The target was a MSMEG_0570 family protein from an unclassified Picosynechococcus.

Target sequence: MPAVTFDIVWPDGSQDQFYSPSTVVHDYFQAGQYYGLTDFVHRSQTALTLASKRVEQRYGRPCSLALKQLQYIEQKANKFTDQPKAQVRILADDTEFD

Starting nanobody (VHH), numbered sequentially along the chain: QVQLVESGGGVVQPGRSLRLSCAASGSIDIINIMGWYRQAPGKQRELVASIPVYLRLTNYADSVKGRFTISRDNSKNTMYLQMNSLKPEDTAVYYCYAAQLVDPKGPYLDYYKYWGQGTQVTVSS

This is the structural model for those sequences.
């Protein structure tokens, strides 16, 4: 499965690259869309877990990069839990479809 | 398939404490939220507390704030409800629940909920 990458903007304006080992992430996020903090985290958790399971089904092991991504998202998102209207934006970037 | 098993209920005097546990098993890796509901005799089931798996955004019913604390032990897939300063009004069957995101394409998050069998908490005066 081709890996998917796209950029995101956190509520403080900082940018990160979102990595997924599977295109299943396209079911959970749309380019250009804003997601509330809880919404973003729940979609990320579900999408990356499913992506890791697809890797495990093909290669016999979970995807360590997907699990590291989840750990990073947990750390970063929890910096914004005191902001009731915090949003994360998915950037519209053609590289996200590689 | 998620299975939830509660424990820790019982009969206690007002002002005392209980700790409820909820052990989760099965396909638990895609569970987004866990928490507790309760149902008192003659009342509808009400949310007591909830905790997202990856966010430190616990929610509590107003009637339990400052007295109850929800927590999770990631290593054991177990959730806890510490219930302090118990009142007769806390008497209810307490249900553990777990919620899983099921439809990512709608404008709102849509969750499927799994429920435990419930554990009785009785606070007798």
């Amino acid at each position: 499965m081709p890996a998917v990458t796209f950029d995101i903007v956190w509520p403080d304006g900082s940018q990160d690259q979102f990595y997924s080992p599977s295109t299943v992430v396209h079911d959970y996020f749309q380019a250009g869309q804003y997601y509330g903090l809880t919404d973003f985290v729940h979609r990320s958790q579900t999408a990356l877990t499913l992506a890791s399971k697809r890797v495990e089904q093909r290669y016999g092991r979970p995807c360590s990069l997907a699990l590291k991504q989840l750990q990073y998202i947990e750390q970063k998102a929890n910096k914004f839990t005191d902001q009731p209207k915090a949003q994360v934006r998915i950037l519209a970037d053609d590289t996200e479809f590689d | 398939q998620v299975q939830l098993v509660e424990s820790g209920g019982g009969v206690v005097q007002p002002g005392r404490s209980l700790r409820l546990s909820c052990a989760a098993s099965g396909s638990i890796d895609i569970i987004n939220i866990m928490g507790w509901y309760r149902q008192a005799p003659g009342k509808q089931r009400e949310l007591v507390a909830s905790i997202p798996v990856y966010l430190r955004l616990t929610n509590y019913a107003d009637s339990v704030k400052g007295r109850f604390t929800i927590s999770r032990d990631n290593s054991k897939n177990t959730m806890y409800l510490q219930m302090n300063s118990l009142k007769p009004e806390d008497t209810a069957v307490y249900y553990c629940y777990a919620a899983q995101l099921v439809d990512p394409k709608g404008p709102y998050l849509d969750y499927y909920k799994y429920w435990g069998q419930g554990t009785q908490v009785t606070v007798s005066s």

All structures and binding effects were computed with a model rather than measured.

## Candidate 1: L109R

L109, in the binder's CDR3, packed against target D39. Against the current lead, at this point the starting design, L109R was predicted to leave a far poorer binder. No reliable complex emerged. Arginine might have paired with D39, but the target's R43 lay nearby and may have repelled it.

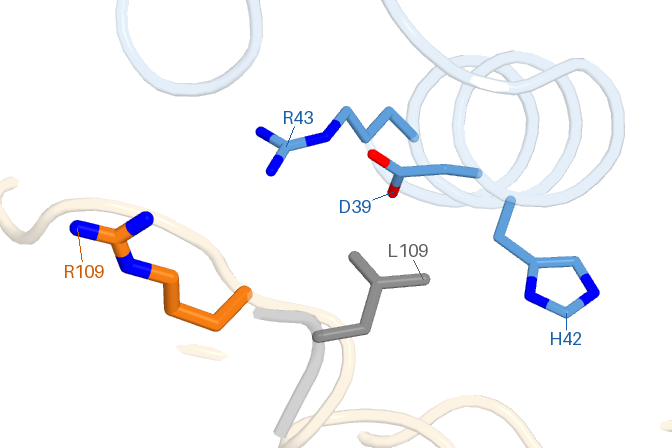
L109R near target D39, H42 and R43, with the old side chain in gray, the new one in orange and target residues in blue. These views use one predicted model apiece and draw its polar contacts as dashes; the text goes by what most predictions agree on, which may be fewer bonds.

## Candidate 2: L57W/L101R

The binder's L57, in CDR2, rested on target T81, while its L101, in CDR3, lay against target Y28 and R43. L57W/L101R presumably made the binder much inferior to the current lead, and the model could not place it with confidence. Tryptophan's bulk or the new positive charge beside R43 could have been responsible.

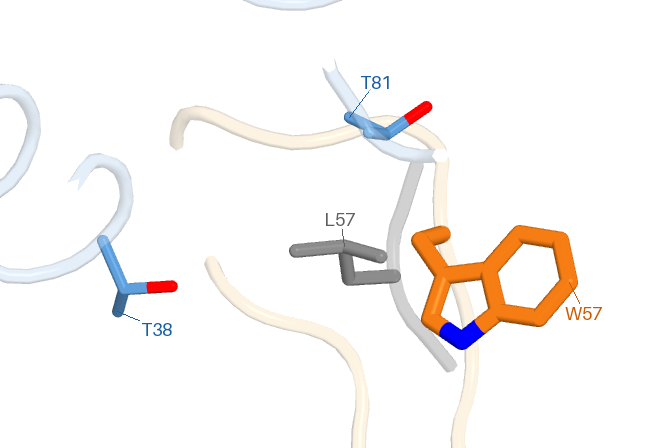
L57W overlaid on the lead's pose, with target T38 and T81.

## Candidate 3: K105H

K105, in CDR3, only grazed target D27. The predicted result of K105H was a large setback, with no dependable binding pose. Histidine is mostly neutral, so some attraction to D27 may have been lost, although so slight a contact hardly explained the size of the effect.

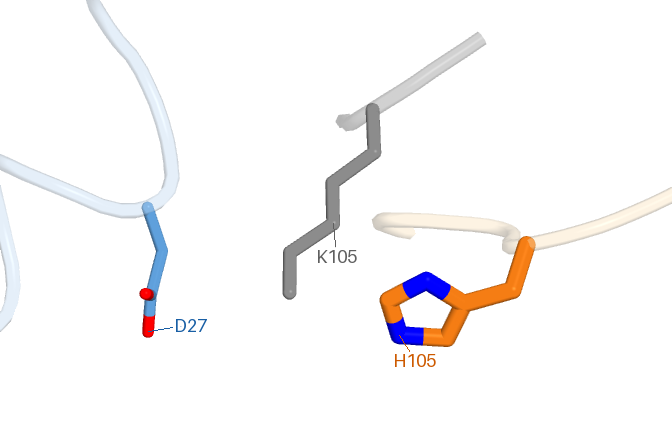
K105H overlaid on the lead's pose, with target D27.

## Candidate 4: D29K

D29, in CDR1, packed against target T49 and formed a salt bridge with target K53. Relative to the current lead, D29K was predicted to give a much poorer binder. Its position on the target became uncertain, probably because an attractive pair of charges had been replaced by two lysines that repelled each other.

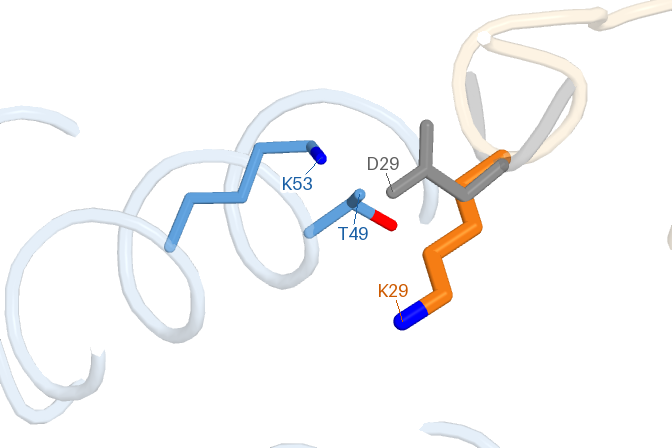
D29K overlaid on the lead's pose, with target T49 and K53.

## Candidate 5: G106R

G106, in CDR3, made only marginal contact with target R43. In binding the target, G106R presumably left the nanobody far inferior to the current lead. No convincing pose was found. Glycine permits backbone angles that other residues resist, so arginine may have distorted the loop, besides adding positive charge near R43.

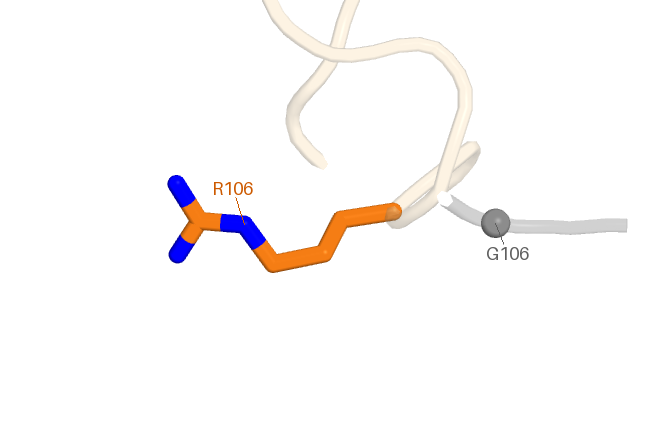
G106R overlaid on the lead's pose, with no target residue close enough to be drawn.

## Candidate 6: P52S/P104R

In CDR2, P52 brushed target H42. In CDR3, P104 packed against target Y28, and its backbone hydrogen-bonded to target R43. P52S/P104R amounted to a large predicted setback, and the complex could not be modelled reliably. Removing two prolines may have loosened the loops, or the new arginine may have been repelled by R43; the effects could not be separated.

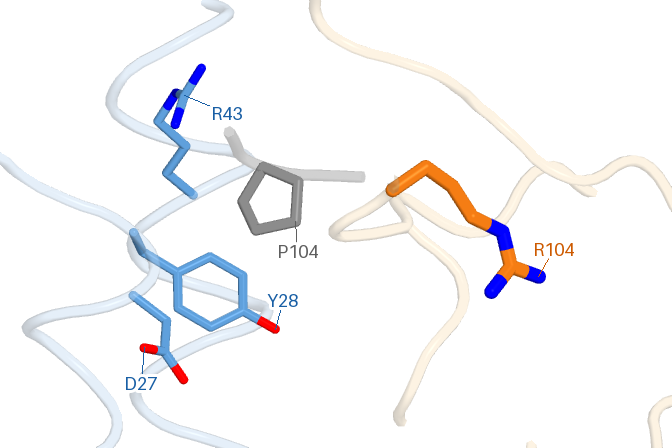
P104R overlaid on the lead's pose, with target D27, Y28 and R43.

## Candidate 7: I31K/P52I

The backbone of I31, in CDR1, hydrogen-bonded to target Q45, while the binder's P52 sat at the edge of target H42. I31K/P52I was predicted to leave a far poorer binder than the current lead, without a trustworthy pose. Both candidates lacking P52 had fared badly, hinting that it shaped CDR2, but each carried a second mutation that could have been the cause.

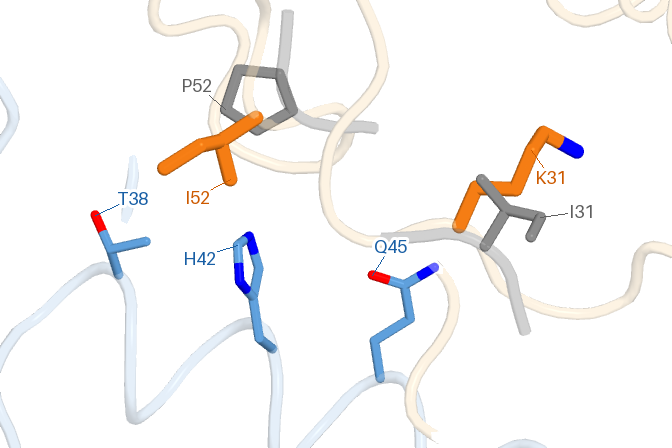
I31K/P52I overlaid on the lead's pose, with target T38, H42 and Q45.

## Candidate 8: Y54R

Y54, in CDR2, packed against target Q45 and E74, with a backbone hydrogen bond to target N78. Y54R presumably made the binder superior to the current lead, and it was carried forward.

Arginine gave up the Q45 packing but kept the other contacts and formed a salt bridge with E74. Elsewhere, the binder's N32 gained a backbone hydrogen bond to target H42, and its L55 reached target T81. The likely reason for the gain was that a long, positive side chain could both lie against the glutamate and complement its charge.

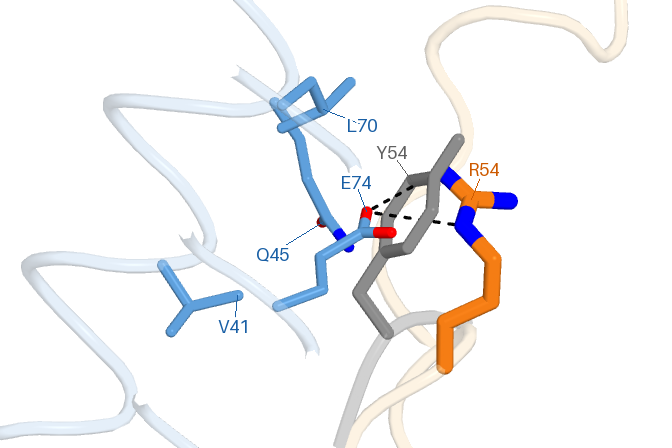
Y54R with target V41, Q45, L70 and E74.

## Candidate 9: V53T/P104A

V53, in CDR2, hydrogen-bonded through its backbone to target Q45, and the binder's P104 contacted target Y28 and R43. V53T/P104A was a predicted improvement and became the current lead, retaining Y54R.

T53 kept the bond to Q45. A104 still packed against Y28, though the backbone bond to R43 was absent from this model, and the binder's L101 gained contact with target T46. Threonine offered a more polar side chain of valine's shape, and alanine may have let CDR3 settle differently, but neither could be credited alone. Proline itself was evidently dispensable at 104.

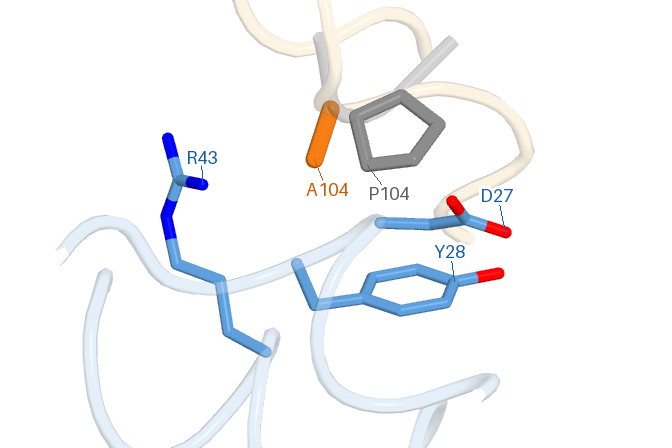
P104A with target D27, Y28 and R43.

## Candidate 10: R56Y

R56, in CDR2, lay against target N78 and hydrogen-bonded to it through the backbone. Against the current lead, R56Y was predicted to leave a poorer binder. Tyrosine preserved both interactions, so the contacts did not explain the decline.

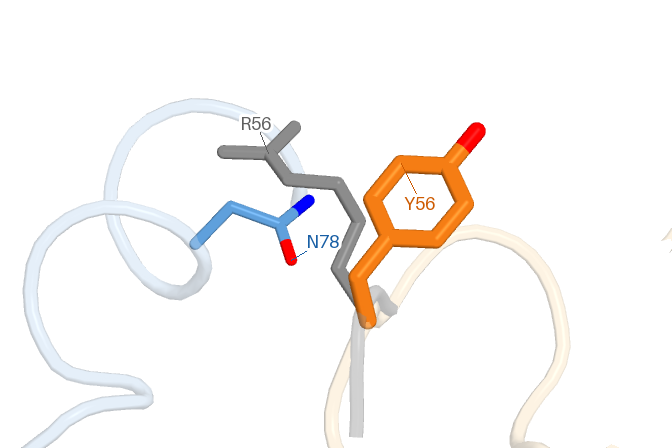
R56Y with target N78.

## Candidate 11: D29E/L55Y

The binder's D29 formed its salt bridge with target K53, and its L55, in CDR2, nestled against target T38, V41, A77 and T81. D29E/L55Y presumably made the binder inferior to the current lead.

E29 kept the negative charge but held no stable contact. Y55 retained V41 and A77, exchanged T38 and T81 for H42 and E74, and hydrogen-bonded to H42. Although other binder residues gained packing, N32 lost its hydrogen bonds to target H42 and T46. The longer acid may have been misaligned with K53, or the larger ring may have disturbed the bonding around N32.

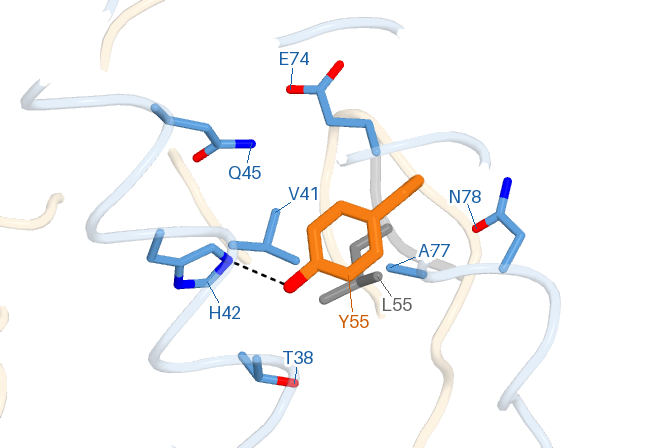
L55Y with target T38, V41, H42, E74 and A77 among the surrounding residues.

## Candidate 12: T53Y/L57F

In CDR2, T53 bonded through its backbone to target Q45, and L57 touched target T81. The prediction for T53Y/L57F was a large setback.

Both aromatic residues kept the old contacts and added packing, Y53 against target Q45 and F57 against target L37. However, the binder's L55 lost target A77 and T81, and its N32 lost a backbone bond to target H42. One or both rings may have pushed their neighbours out of position.

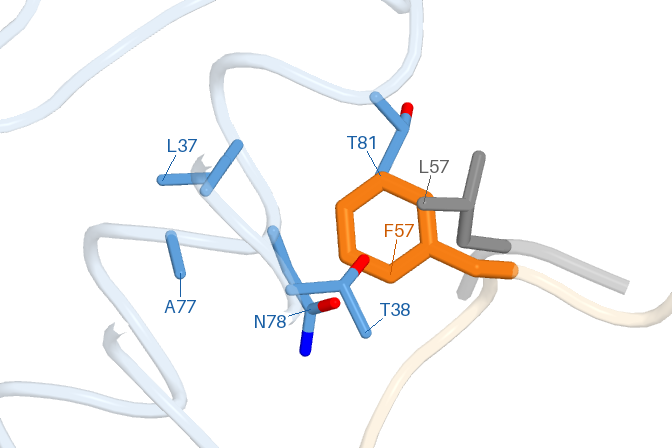
L57F with target L37, T38, A77, N78 and T81.

## Candidate 13: L57E

The binder's L57, resting on target T81, was next mutated alone. Compared with the current lead, L57E was predicted to give a far poorer binder, and no well-defined complex resulted. Glutamate replaced a nonpolar contact with a charge that may have been costly to shield from water, and target D82 nearby could have repelled it.

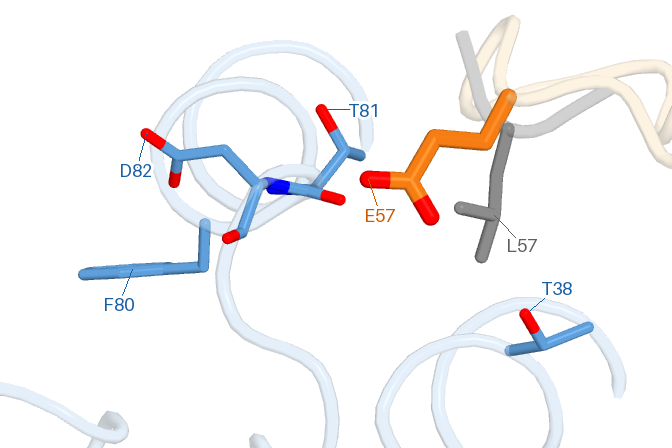
L57E overlaid on the lead's pose, with target T38, F80, T81 and D82.

## Candidate 14: R54Y

The binder's R54 packed against target E74 and formed a salt bridge with it. The reversion R54Y presumably left the binder inferior to the current lead.

Tyrosine kept the backbone bond to target N78 and packed more broadly, against Q45, L70 and E74. The salt bridge disappeared, however, as did the contact between the binder's L101 and target T46. Together with candidate 8, this suggested that charge pairing mattered more here than aromatic surface.

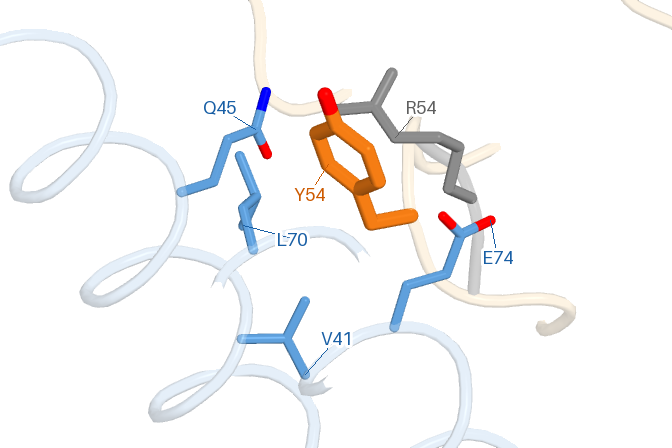
R54Y with target V41, Q45, L70 and E74.

## Candidate 15: L57K

The current lead still had L57 against target T81. L57K was a large predicted setback, and the binder could not be positioned with confidence. Since both charges had fared badly, repulsion alone was an unlikely explanation. A medium-sized nonpolar side chain seemed to suit the site, which also fitted the paired mutations that had placed aromatic rings there.

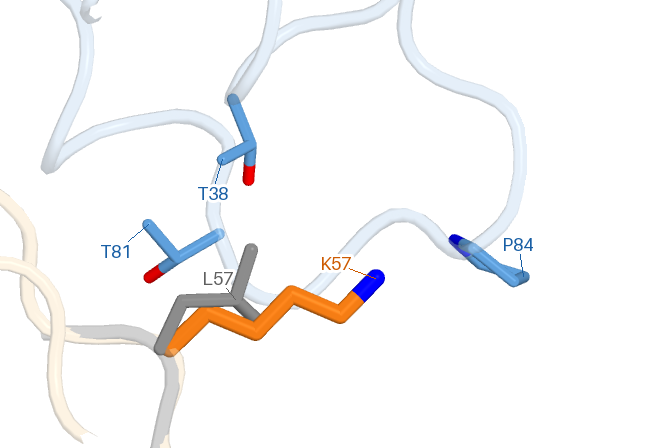
L57K overlaid on the lead's pose, with target T38, T81 and P84.

## Candidate 16: I30L

I30, in CDR1, only skimmed target T49 and K53 in the current lead. I30L was predicted to leave a better binder and was kept.

Leucine packed against target T46, T49, L50 and K53. It is the same size as isoleucine but branches farther from the backbone, which probably let it reach along this face of the helix.

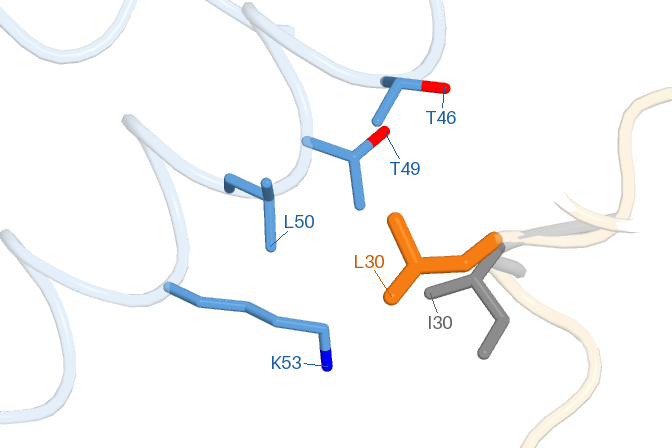
I30L with target T46, T49, L50 and K53.

## The resulting design

The best design combined I30L/V53T/Y54R/P104A and was predicted to bind far better than the starting nanobody. Its interface was modelled with confidence and again included the backbone bond from binder position 104 to target R43.

Final sequence: QVQLVESGGGVVQPGRSLRLSCAASGSIDLINIMGWYRQAPGKQRELVASIPTRLRLTNYADSVKGRFTISRDNSKNTMYLQMNSLKPEDTAVYYCYAAQLVDAKGPYLDYYKYWGQGTQVTVSS

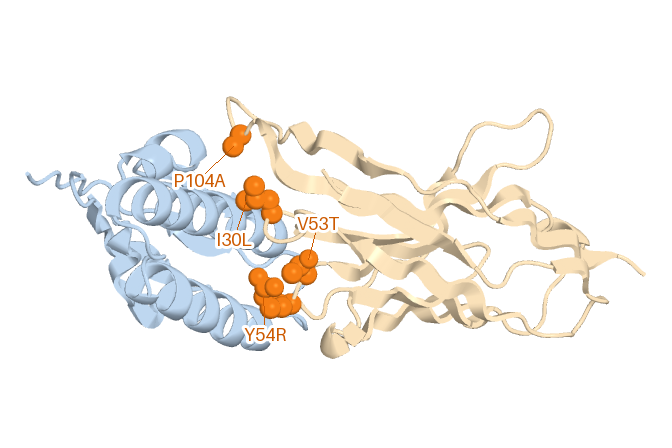
The final complex, with the target in pale blue, the binder in pale orange and the mutated side chains as orange spheres.

## What the predictions favored

On this largely helical site, the predictions favored well-placed charges: binder D29 opposite target K53, and binder R54 opposite target E74. They also favored leucine at binder position 30 along the target's T46–K53 stretch, at 55 against T38, V41 and A77, and at 57 against T81.

The leads all kept the binder's N32, hydrogen-bonded to target H42, Q45 and T46, along with R56 at N78, L101 at Y28 and R43, L109 at D39 and Y111 at H42. N32 and Y111 were never mutated, so their importance was inferred from contacts alone. The small residues T53 and A104 were favored as a pair.

The predictions argued against either charge at binder position 57, lysine at 29, tyrosine at 54 or 56, histidine at 105, and arginine in CDR3 near target R43. Large rings at 53, 55 and 57 and replacements of P52 also looked unfavorable, though they were tested only in combinations. Added bulk repeatedly brought new contacts without better predicted binding, whereas a matched charge or a better-shaped side chain of the same size improved it.